User: A histidine sits in the binding site of this target, a bacterial Hpt domain-containing protein. How do mutations change the fit of a 72-residue minibinder against it?

Target: MTLKDCYMQMGADYEETVQRLRSESLIQRIILKFPQDPSYQELCQALADGNIEVAFRAAHTLKGVCQNLGFKNLYEPSAELTERLRPLQETETDDLMQKVTEEYNRTVKAIEDFQNA

Starting binder: QSLRSLARSFGPKPSKAFLRTLIRVAERVDSNAFAFVALLARIAVNNDDDNDEEFFSFLRDQFTQAVRDYFQ

Here is the predicted structure of the unmutated complex.
């Protein structure tokens, strides 16, 4: 299983990421640690606690990481959620959060399969 | 101010204390580049391999570029 196969499985932009970061070995090392990034769990906890400012920061961090790693399918709902949270006021988030969770799980699953192959 | 100071002091073998400071500073910047720097720094602080020169060089390059772009 190649790094390109891993990216295809998560629906991510492999060619753009390699072009931008220029080191496939570095990309591989970074994505193997992505599941340990606390941003997704912090986002879940902050929304459950009603702490909108913490949720905004976590969503922004997740978005930025996904953009730089080329995780376009996770990036898009994370970016939309970040903008919905930017006013720092109570708002409905379940629709976007469902999409974030689905793509996060897809991304982590692909990375785990790559790691175990 | 803190960003420029960290950039000037970023050596080839950063201490874990430096990396923890980098994480805290990068997390507060509303920038996709600094969100990525924070991830890289977390990887570095949790890594037991003190001789990962390629990774440290990459992290420094990403941080330096992010700082340059931020003050442009």
């Amino acid at each position: 299983m190649t790094l390109k196969d891993c990216y295809m499985q998560m629906g991510a932009d492999y060619e753009e990421t390699v072009q931008r970061l220029r080191s496939e070995s570095l990309i591989q090392r970074i994505i193997l640690k992505f599941p340990q990034d606390p941003s997704y769990q912090e986002l879940c906890q902050a929304l459950a606690d009603g702490n909108i400012e913490v949720a905004f920061r976590a969503a922004h961090t997740l978005k930025g990481v996904c953009q730089n790693l080329g995780f376009k399918n996770l990036y898009e709902p994370s970016a939309e959620l970040t903008e919905r949270l930017r006013p720092l006021q109570e708002t409905e988030t379940d629709d976007l959060m469902q999409k974030v969770t689905e793509e996060y799980n897809r991304t982590v699953k692909a990375i785990e399969d790559f790691q175990n192959a | 101010q803190s960003l420029r100071s960290l950039a000037r002091s970023f050596g080839p073998k950063p201490s874990k204390a430096f990396l923890r400071t980098l994480i805290r500073v990068a997390e507060r910047v509303d920038s996709n580049a600094f969100a990525f720097v924070a991830l890289l720094a977390r990887i570095a602080v949790n890594n037991d391999d003190d001789n990962d020169e390629e990774f440290f060089s990459f992290l420094r390059d990403q941080f330096t570029q992010a700082v340059r772009d931020y003050f442009q």

Reply: Each mutant is compared with the template, the best design so far. All structures and binding changes here are computed predictions, not experimental observations.

User: What happens with binder phenylalanine 55 to glutamate?

Reply: Phe55, in the binder's fourth helix, rests against target Arg29. The mutation brings a predicted loss. Glu55 forms a salt bridge with that arginine, but binder Phe36 parts from target Ile30, and binder Glu54 from target Leu26. The charge pair apparently cannot repay the lost packing.

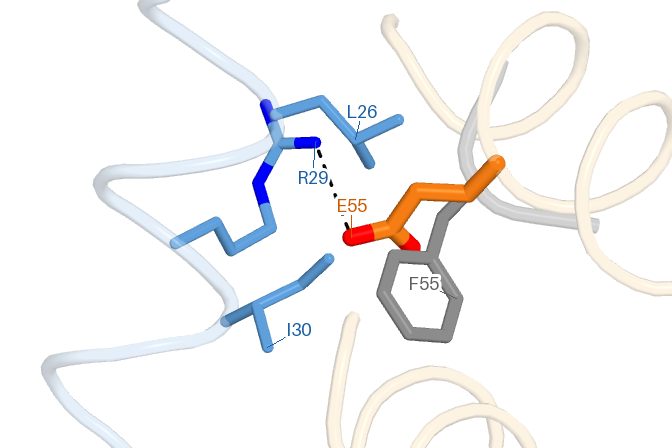
Phenylalanine 55 to glutamate, with the old side chain gray, the new one orange, and target Leu26, Arg29 and Ile30 blue. In every panel, a dashed line is a polar contact in that particular model; a bond that most other predictions lack is treated as absent in the text.

User: And alanine 35 to leucine with phenylalanine 58 to valine?

Reply: Ala35, in the third helix, lies against target Thr61 and Gly64, while Phe58, in the fourth, covers target Leu26 and Ile30. The predicted loss is large, and the binder cannot be placed reliably. Leucine may crowd a tight spot while valine leaves a gap, but their effects cannot be separated.

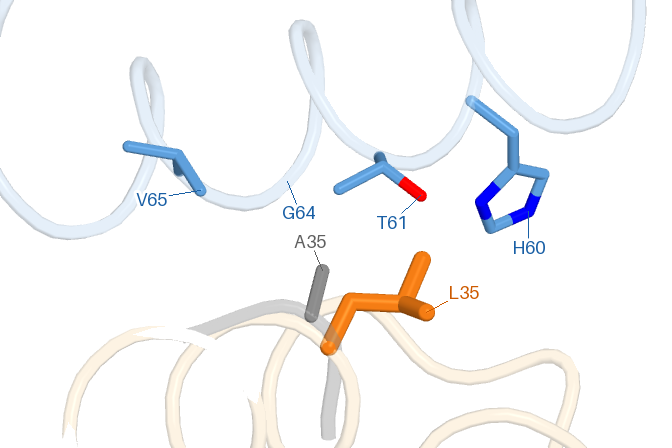
Alanine 35 to leucine, with target His60, Thr61, Gly64 and Val65.

User: What about alanine 33 to glutamine plus arginine 42 to serine?

Reply: Both are in the third helix, where Ala33 grazes target Asn68 and Arg42 leans on target Pro38. Predicted binding is essentially unchanged. Gln33 still only brushes Asn68, and Ser42 has no lasting partner, which suggests the Pro38 contact is dispensable. Neither mutation is kept.

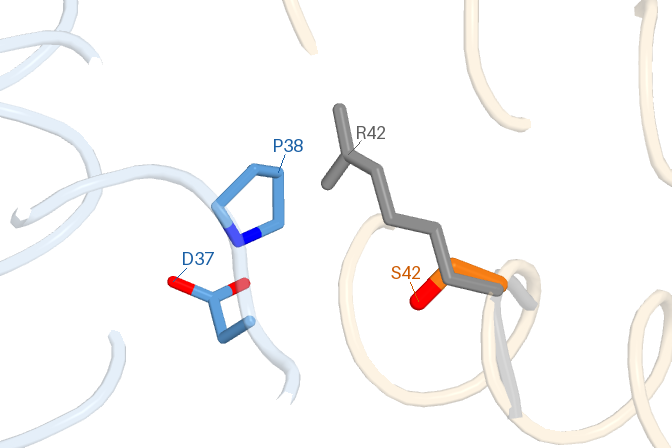
Arginine 42 to serine, beside target Asp37 and Pro38.

User: How does asparagine 32 to proline fare?

Reply: Asn32, early in the third helix, hydrogen-bonds to target Lys63 and Gln67, touches Gly64, and makes a backbone hydrogen bond with Asn68. The prediction is about level with the template. Pro32 keeps the backbone bond and sits against Gln67. Proline often suits the start of a helix, which may offset the missing hydrogen bonds.

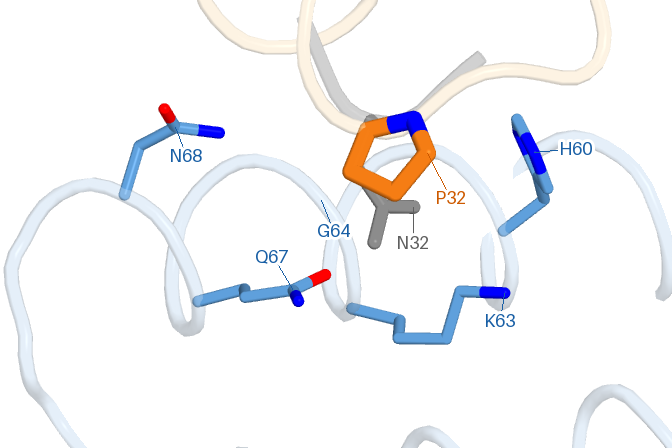
Asparagine 32 to proline, with target His60, Lys63, Gly64, Gln67 and Asn68.

User: And phenylalanine 36 to methionine?

Reply: Phe36 reaches from the third helix into a patch formed by target Leu21, Ile30, Asn68 and Leu69. Methionine gives a predicted loss. It meets the same residues, so the contacts alone do not explain this. A flexible chain may fill the space less well than a flat, rigid ring.

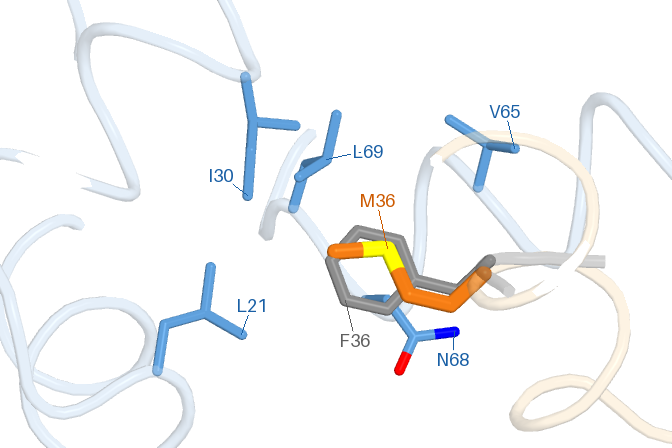
Phenylalanine 36 to methionine, among target Leu21, Ile30, Val65, Asn68 and Leu69.

User: What of phenylalanine 36 to tyrosine with isoleucine 43 to tryptophan?

Reply: Phe36 occupies that largely nonpolar patch, and Ile43, two turns along, contacts target Ile30 and Lys33. Together the mutations cause a large predicted loss, leaving no dependable bound arrangement. Burying a hydroxyl could be costly, as could fitting in a bulky indole, and either might be responsible.

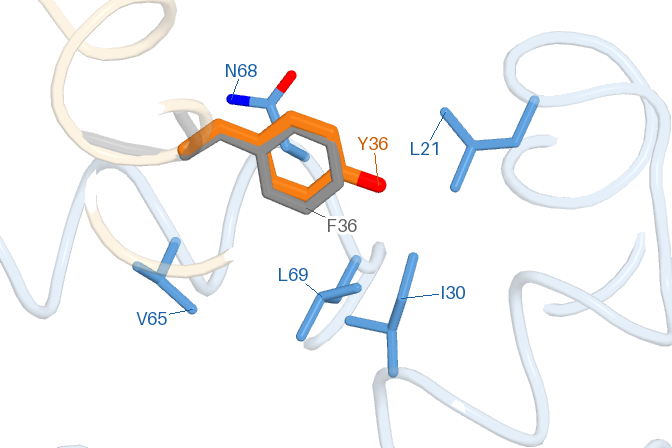
Phenylalanine 36 to tyrosine, laid onto the template's pose, with target Leu21, Ile30, Val65, Asn68 and Leu69.

User: What does serine 31 to glutamine do?

Reply: Ser31, in the loop before the third helix, only skims target His60. There is no appreciable predicted change. Gln31 makes a backbone hydrogen bond with His60, a kind of contact that probably needs no particular side chain.

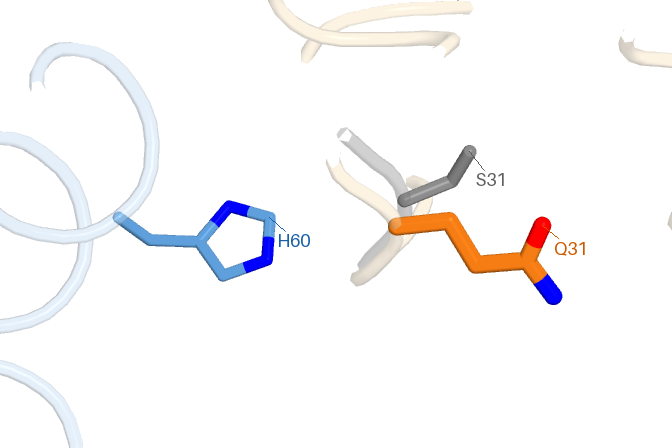
Serine 31 to glutamine, next to target His60.

User: And phenylalanine 36 to serine?

Reply: This replaces the ring lying against target Leu21, Ile30, Asn68 and Leu69. A large predicted loss follows, and the binder's position becomes uncertain. Small, polar serine presumably leaves the hydrophobic surface uncovered, whereas methionine still offers some packing.

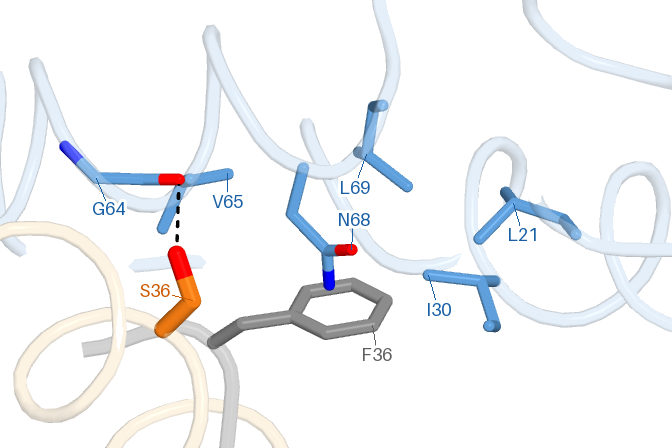
Phenylalanine 36 to serine, with target Leu21, Ile30, Gly64, Val65, Asn68 and Leu69.

User: How about phenylalanine 36 to leucine with phenylalanine 55 to arginine?

Reply: In the template, Phe36 fills the same patch and Phe55 meets target Arg29. This pair produces a large predicted loss, with no trustworthy complex to inspect. Leucine lacks the ring's breadth, and the new arginine may repel Arg29, but the blame cannot be assigned.

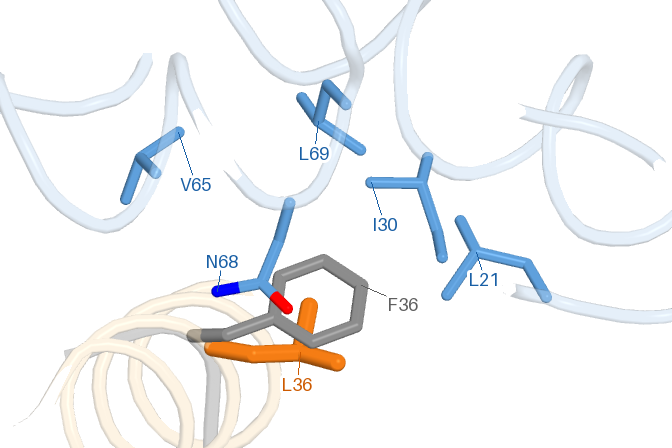
Phenylalanine 36 to leucine, among target Leu21, Ile30, Val65, Asn68 and Leu69.

User: What happens with proline 12 to arginine?

Reply: Pro12 lies in a binder loop without persistent target contact. Predicted binding holds steady. Arg12 finds no partner either, probably because it is too far from the interface.

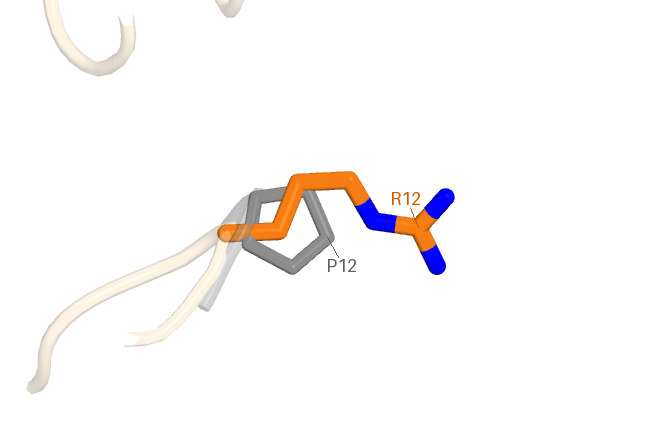
Proline 12 to arginine, with no target residue close enough to draw.

User: And phenylalanine 58 to aspartate?

Reply: Phe58 covers target Leu26 and Ile30. The result is a large predicted loss, and no convincing binding geometry emerges. A short, charged side chain is probably a poor match for these oily residues, and this single mutation shows that the position matters by itself.

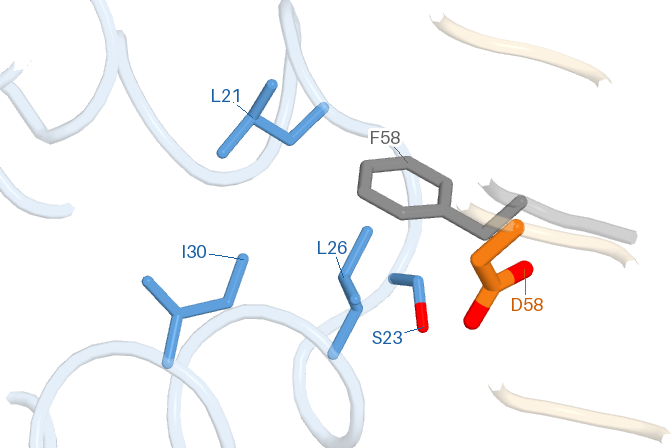
Phenylalanine 58 to aspartate, with target Leu21, Ser23, Leu26 and Ile30.

User: What about phenylalanine 36 to tryptophan?

Reply: The original ring touches target Leu21, Ile30, Asn68 and Leu69. This mutant is predicted to bind about as well as the template. Trp36 retains those partners, though binder Ala35 slips off target Gly64. Alongside methionine and serine, this suggests that the patch prefers a broad aromatic face, with no reward for extra size.

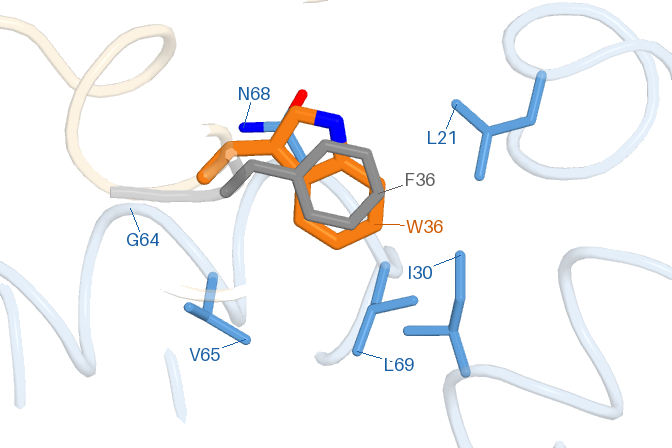
Phenylalanine 36 to tryptophan, with target Leu21, Ile30, Gly64, Val65, Asn68 and Leu69.

User: How does aspartate 30 to serine turn out?

Reply: From its loop, Asp30 rests on and hydrogen-bonds to target His60, and forms a salt bridge with target Arg86. The prediction hardly moves. Ser30 stays against His60 without either polar interaction. Those bonds may be worth little because water competes for them.

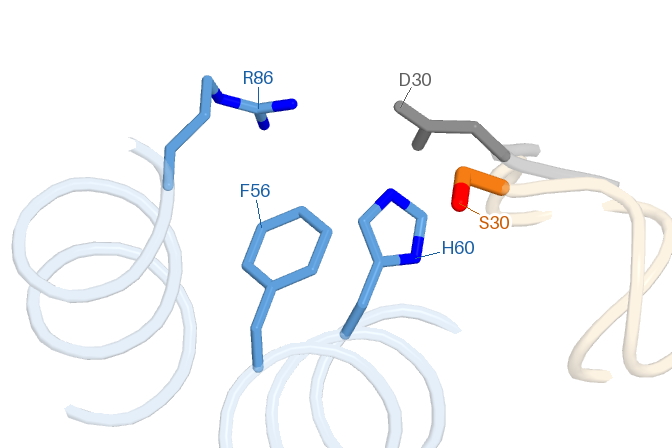
Aspartate 30 to serine, near target Phe56, His60 and Arg86.

User: And the binder's phenylalanine 34 to leucine?

Reply: This residue belongs to the third helix but has no stable contact with the target. The mutation yields a predicted gain, and this mutant replaces the starting design as the template. Leu34 does not engage the target either, so the contacts offer no explanation. An effect on the binder's own packing is possible.

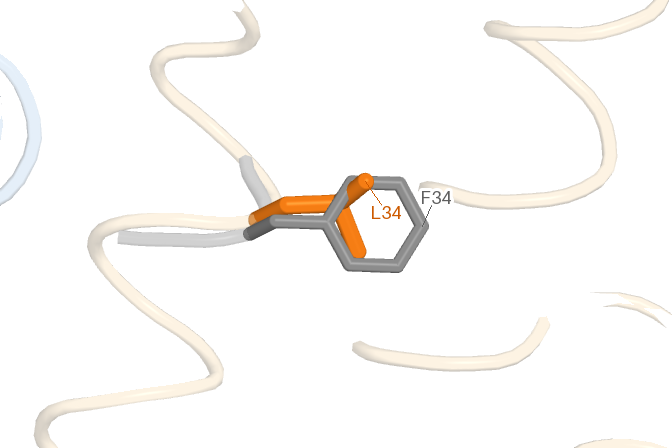
Binder phenylalanine 34 to leucine, with no target residue near enough to show.

User: What of asparagine 32 to histidine plus aspartate 52 to valine?

Reply: In the new template, Asn32 touches target Gly64, hydrogen-bonds to Gln67 and keeps its backbone bond with Asn68. Asp52, in a loop, forms a salt bridge with target Arg29. The pair shows a predicted loss. His32 lies against target His60, Lys63 and Gly64 without those hydrogen bonds, and Val52 scarcely reaches Arg29. Losing the salt bridge could matter, as could losing the backbone bond that proline preserves.

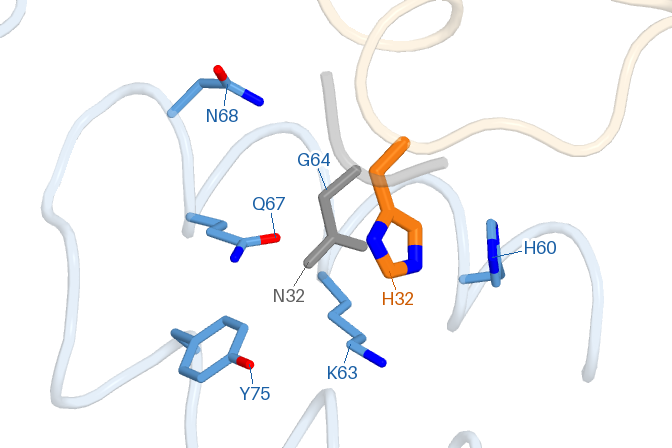
Asparagine 32 to histidine, with target His60, Lys63, Gly64, Gln67, Asn68 and Tyr75.

User: What does glutamine 65 to arginine do?

Reply: Gln65, in the fourth helix, has no regular target partner. A predicted gain results, so Arg65 joins Leu34 in the template. It makes glancing contact with target Arg20, while binder Phe58 picks up target Leu21 and binder Arg42 leaves target Pro38. Neighboring arginines offer no obvious attraction, so a small shift in packing may be the cause.

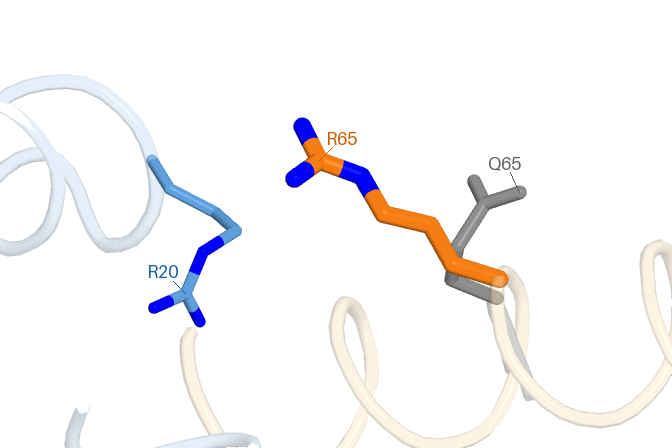
Glutamine 65 to arginine, near target Arg20.

User: And serine 31 to aspartate with leucine 39 to phenylalanine?

Reply: In this template, Ser31 has a backbone hydrogen bond with target His60, and Leu39, in the third helix, contacts target Asp37 and Val65. The predicted gain is large, and both mutations are kept. Asp31 retains the backbone bond, while Phe39 adds target Ile30, Phe34 and Leu69 to leucine's partners. Binder Asn47 gains a hydrogen bond to target Lys33, and binder Glu54 a salt bridge with target Arg29. Meanwhile, binder Phe36 gives up target Leu21 and Ile30, and binder Ala35 leaves target Gly64. The larger ring plausibly fills the hydrophobic space between the target's helices more fully, though neither mutation is tested alone.

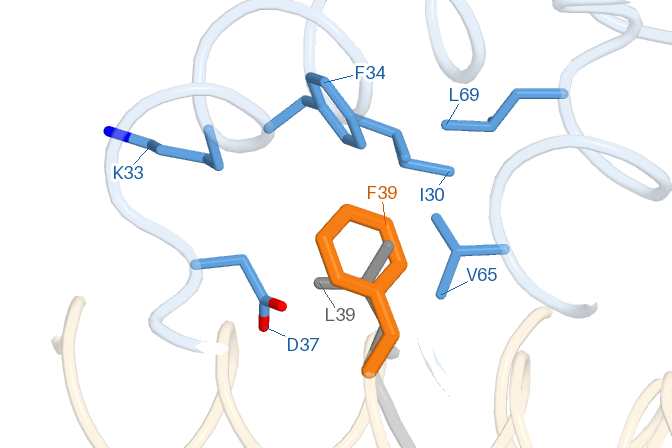
Leucine 39 to phenylalanine, among target Ile30, Lys33, Phe34, Asp37, Val65 and Leu69.

User: Which design comes out best overall?

Reply: It combines serine 31 to aspartate, phenylalanine 34 to leucine, leucine 39 to phenylalanine and glutamine 65 to arginine. It shows a large predicted gain over the start, and its interface is modelled with confidence.

Final binder: QSLRSLARSFGPKPSKAFLRTLIRVAERVDDNALAFVAFLARIAVNNDDDNDEEFFSFLRDQFTRAVRDYFQ

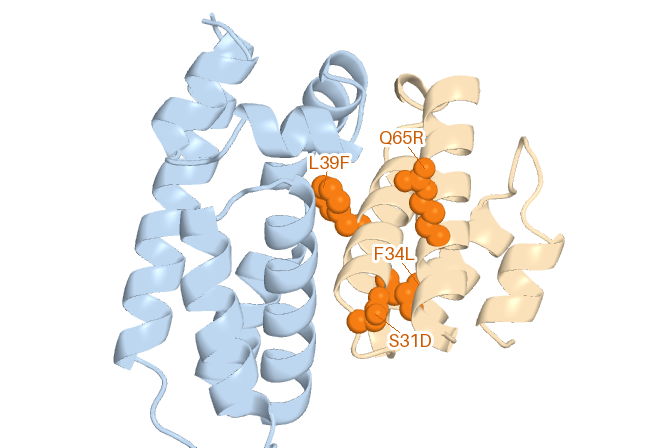
The whole final complex, with the target pale blue, the binder pale orange, and side chains that differ from the start as orange spheres.

User: So what does this target want from a binder?

Reply: The predictions favor aromatic side chains at binder positions 36, 39 and 58, covering the nonpolar surface around target Leu26, Ile30, Phe34, Val65 and Leu69, with binder Leu40 and Ile43 alongside. Phenylalanine or tryptophan serves at 36 in the starting design, while the support for phenylalanine at 39 comes from a paired mutation.

Around that core, the best model pairs binder Asp52 and Glu54 with target Arg29, and binder Asn47 and Asp50 with target Lys33. Binder positions 31 and 32 make backbone hydrogen bonds with target His60 and Asn68. Binder positions 30, 31, 33 and 42 tolerate the replacements tried, and Leu34 and Arg65 help despite little direct contact.

The predictions disfavor small polar or flexible side chains at binder position 36, and acidic replacements for the rings at 55 and 58. Extra bulk at 35 or 43 also calls for caution, though that evidence comes only from paired mutations.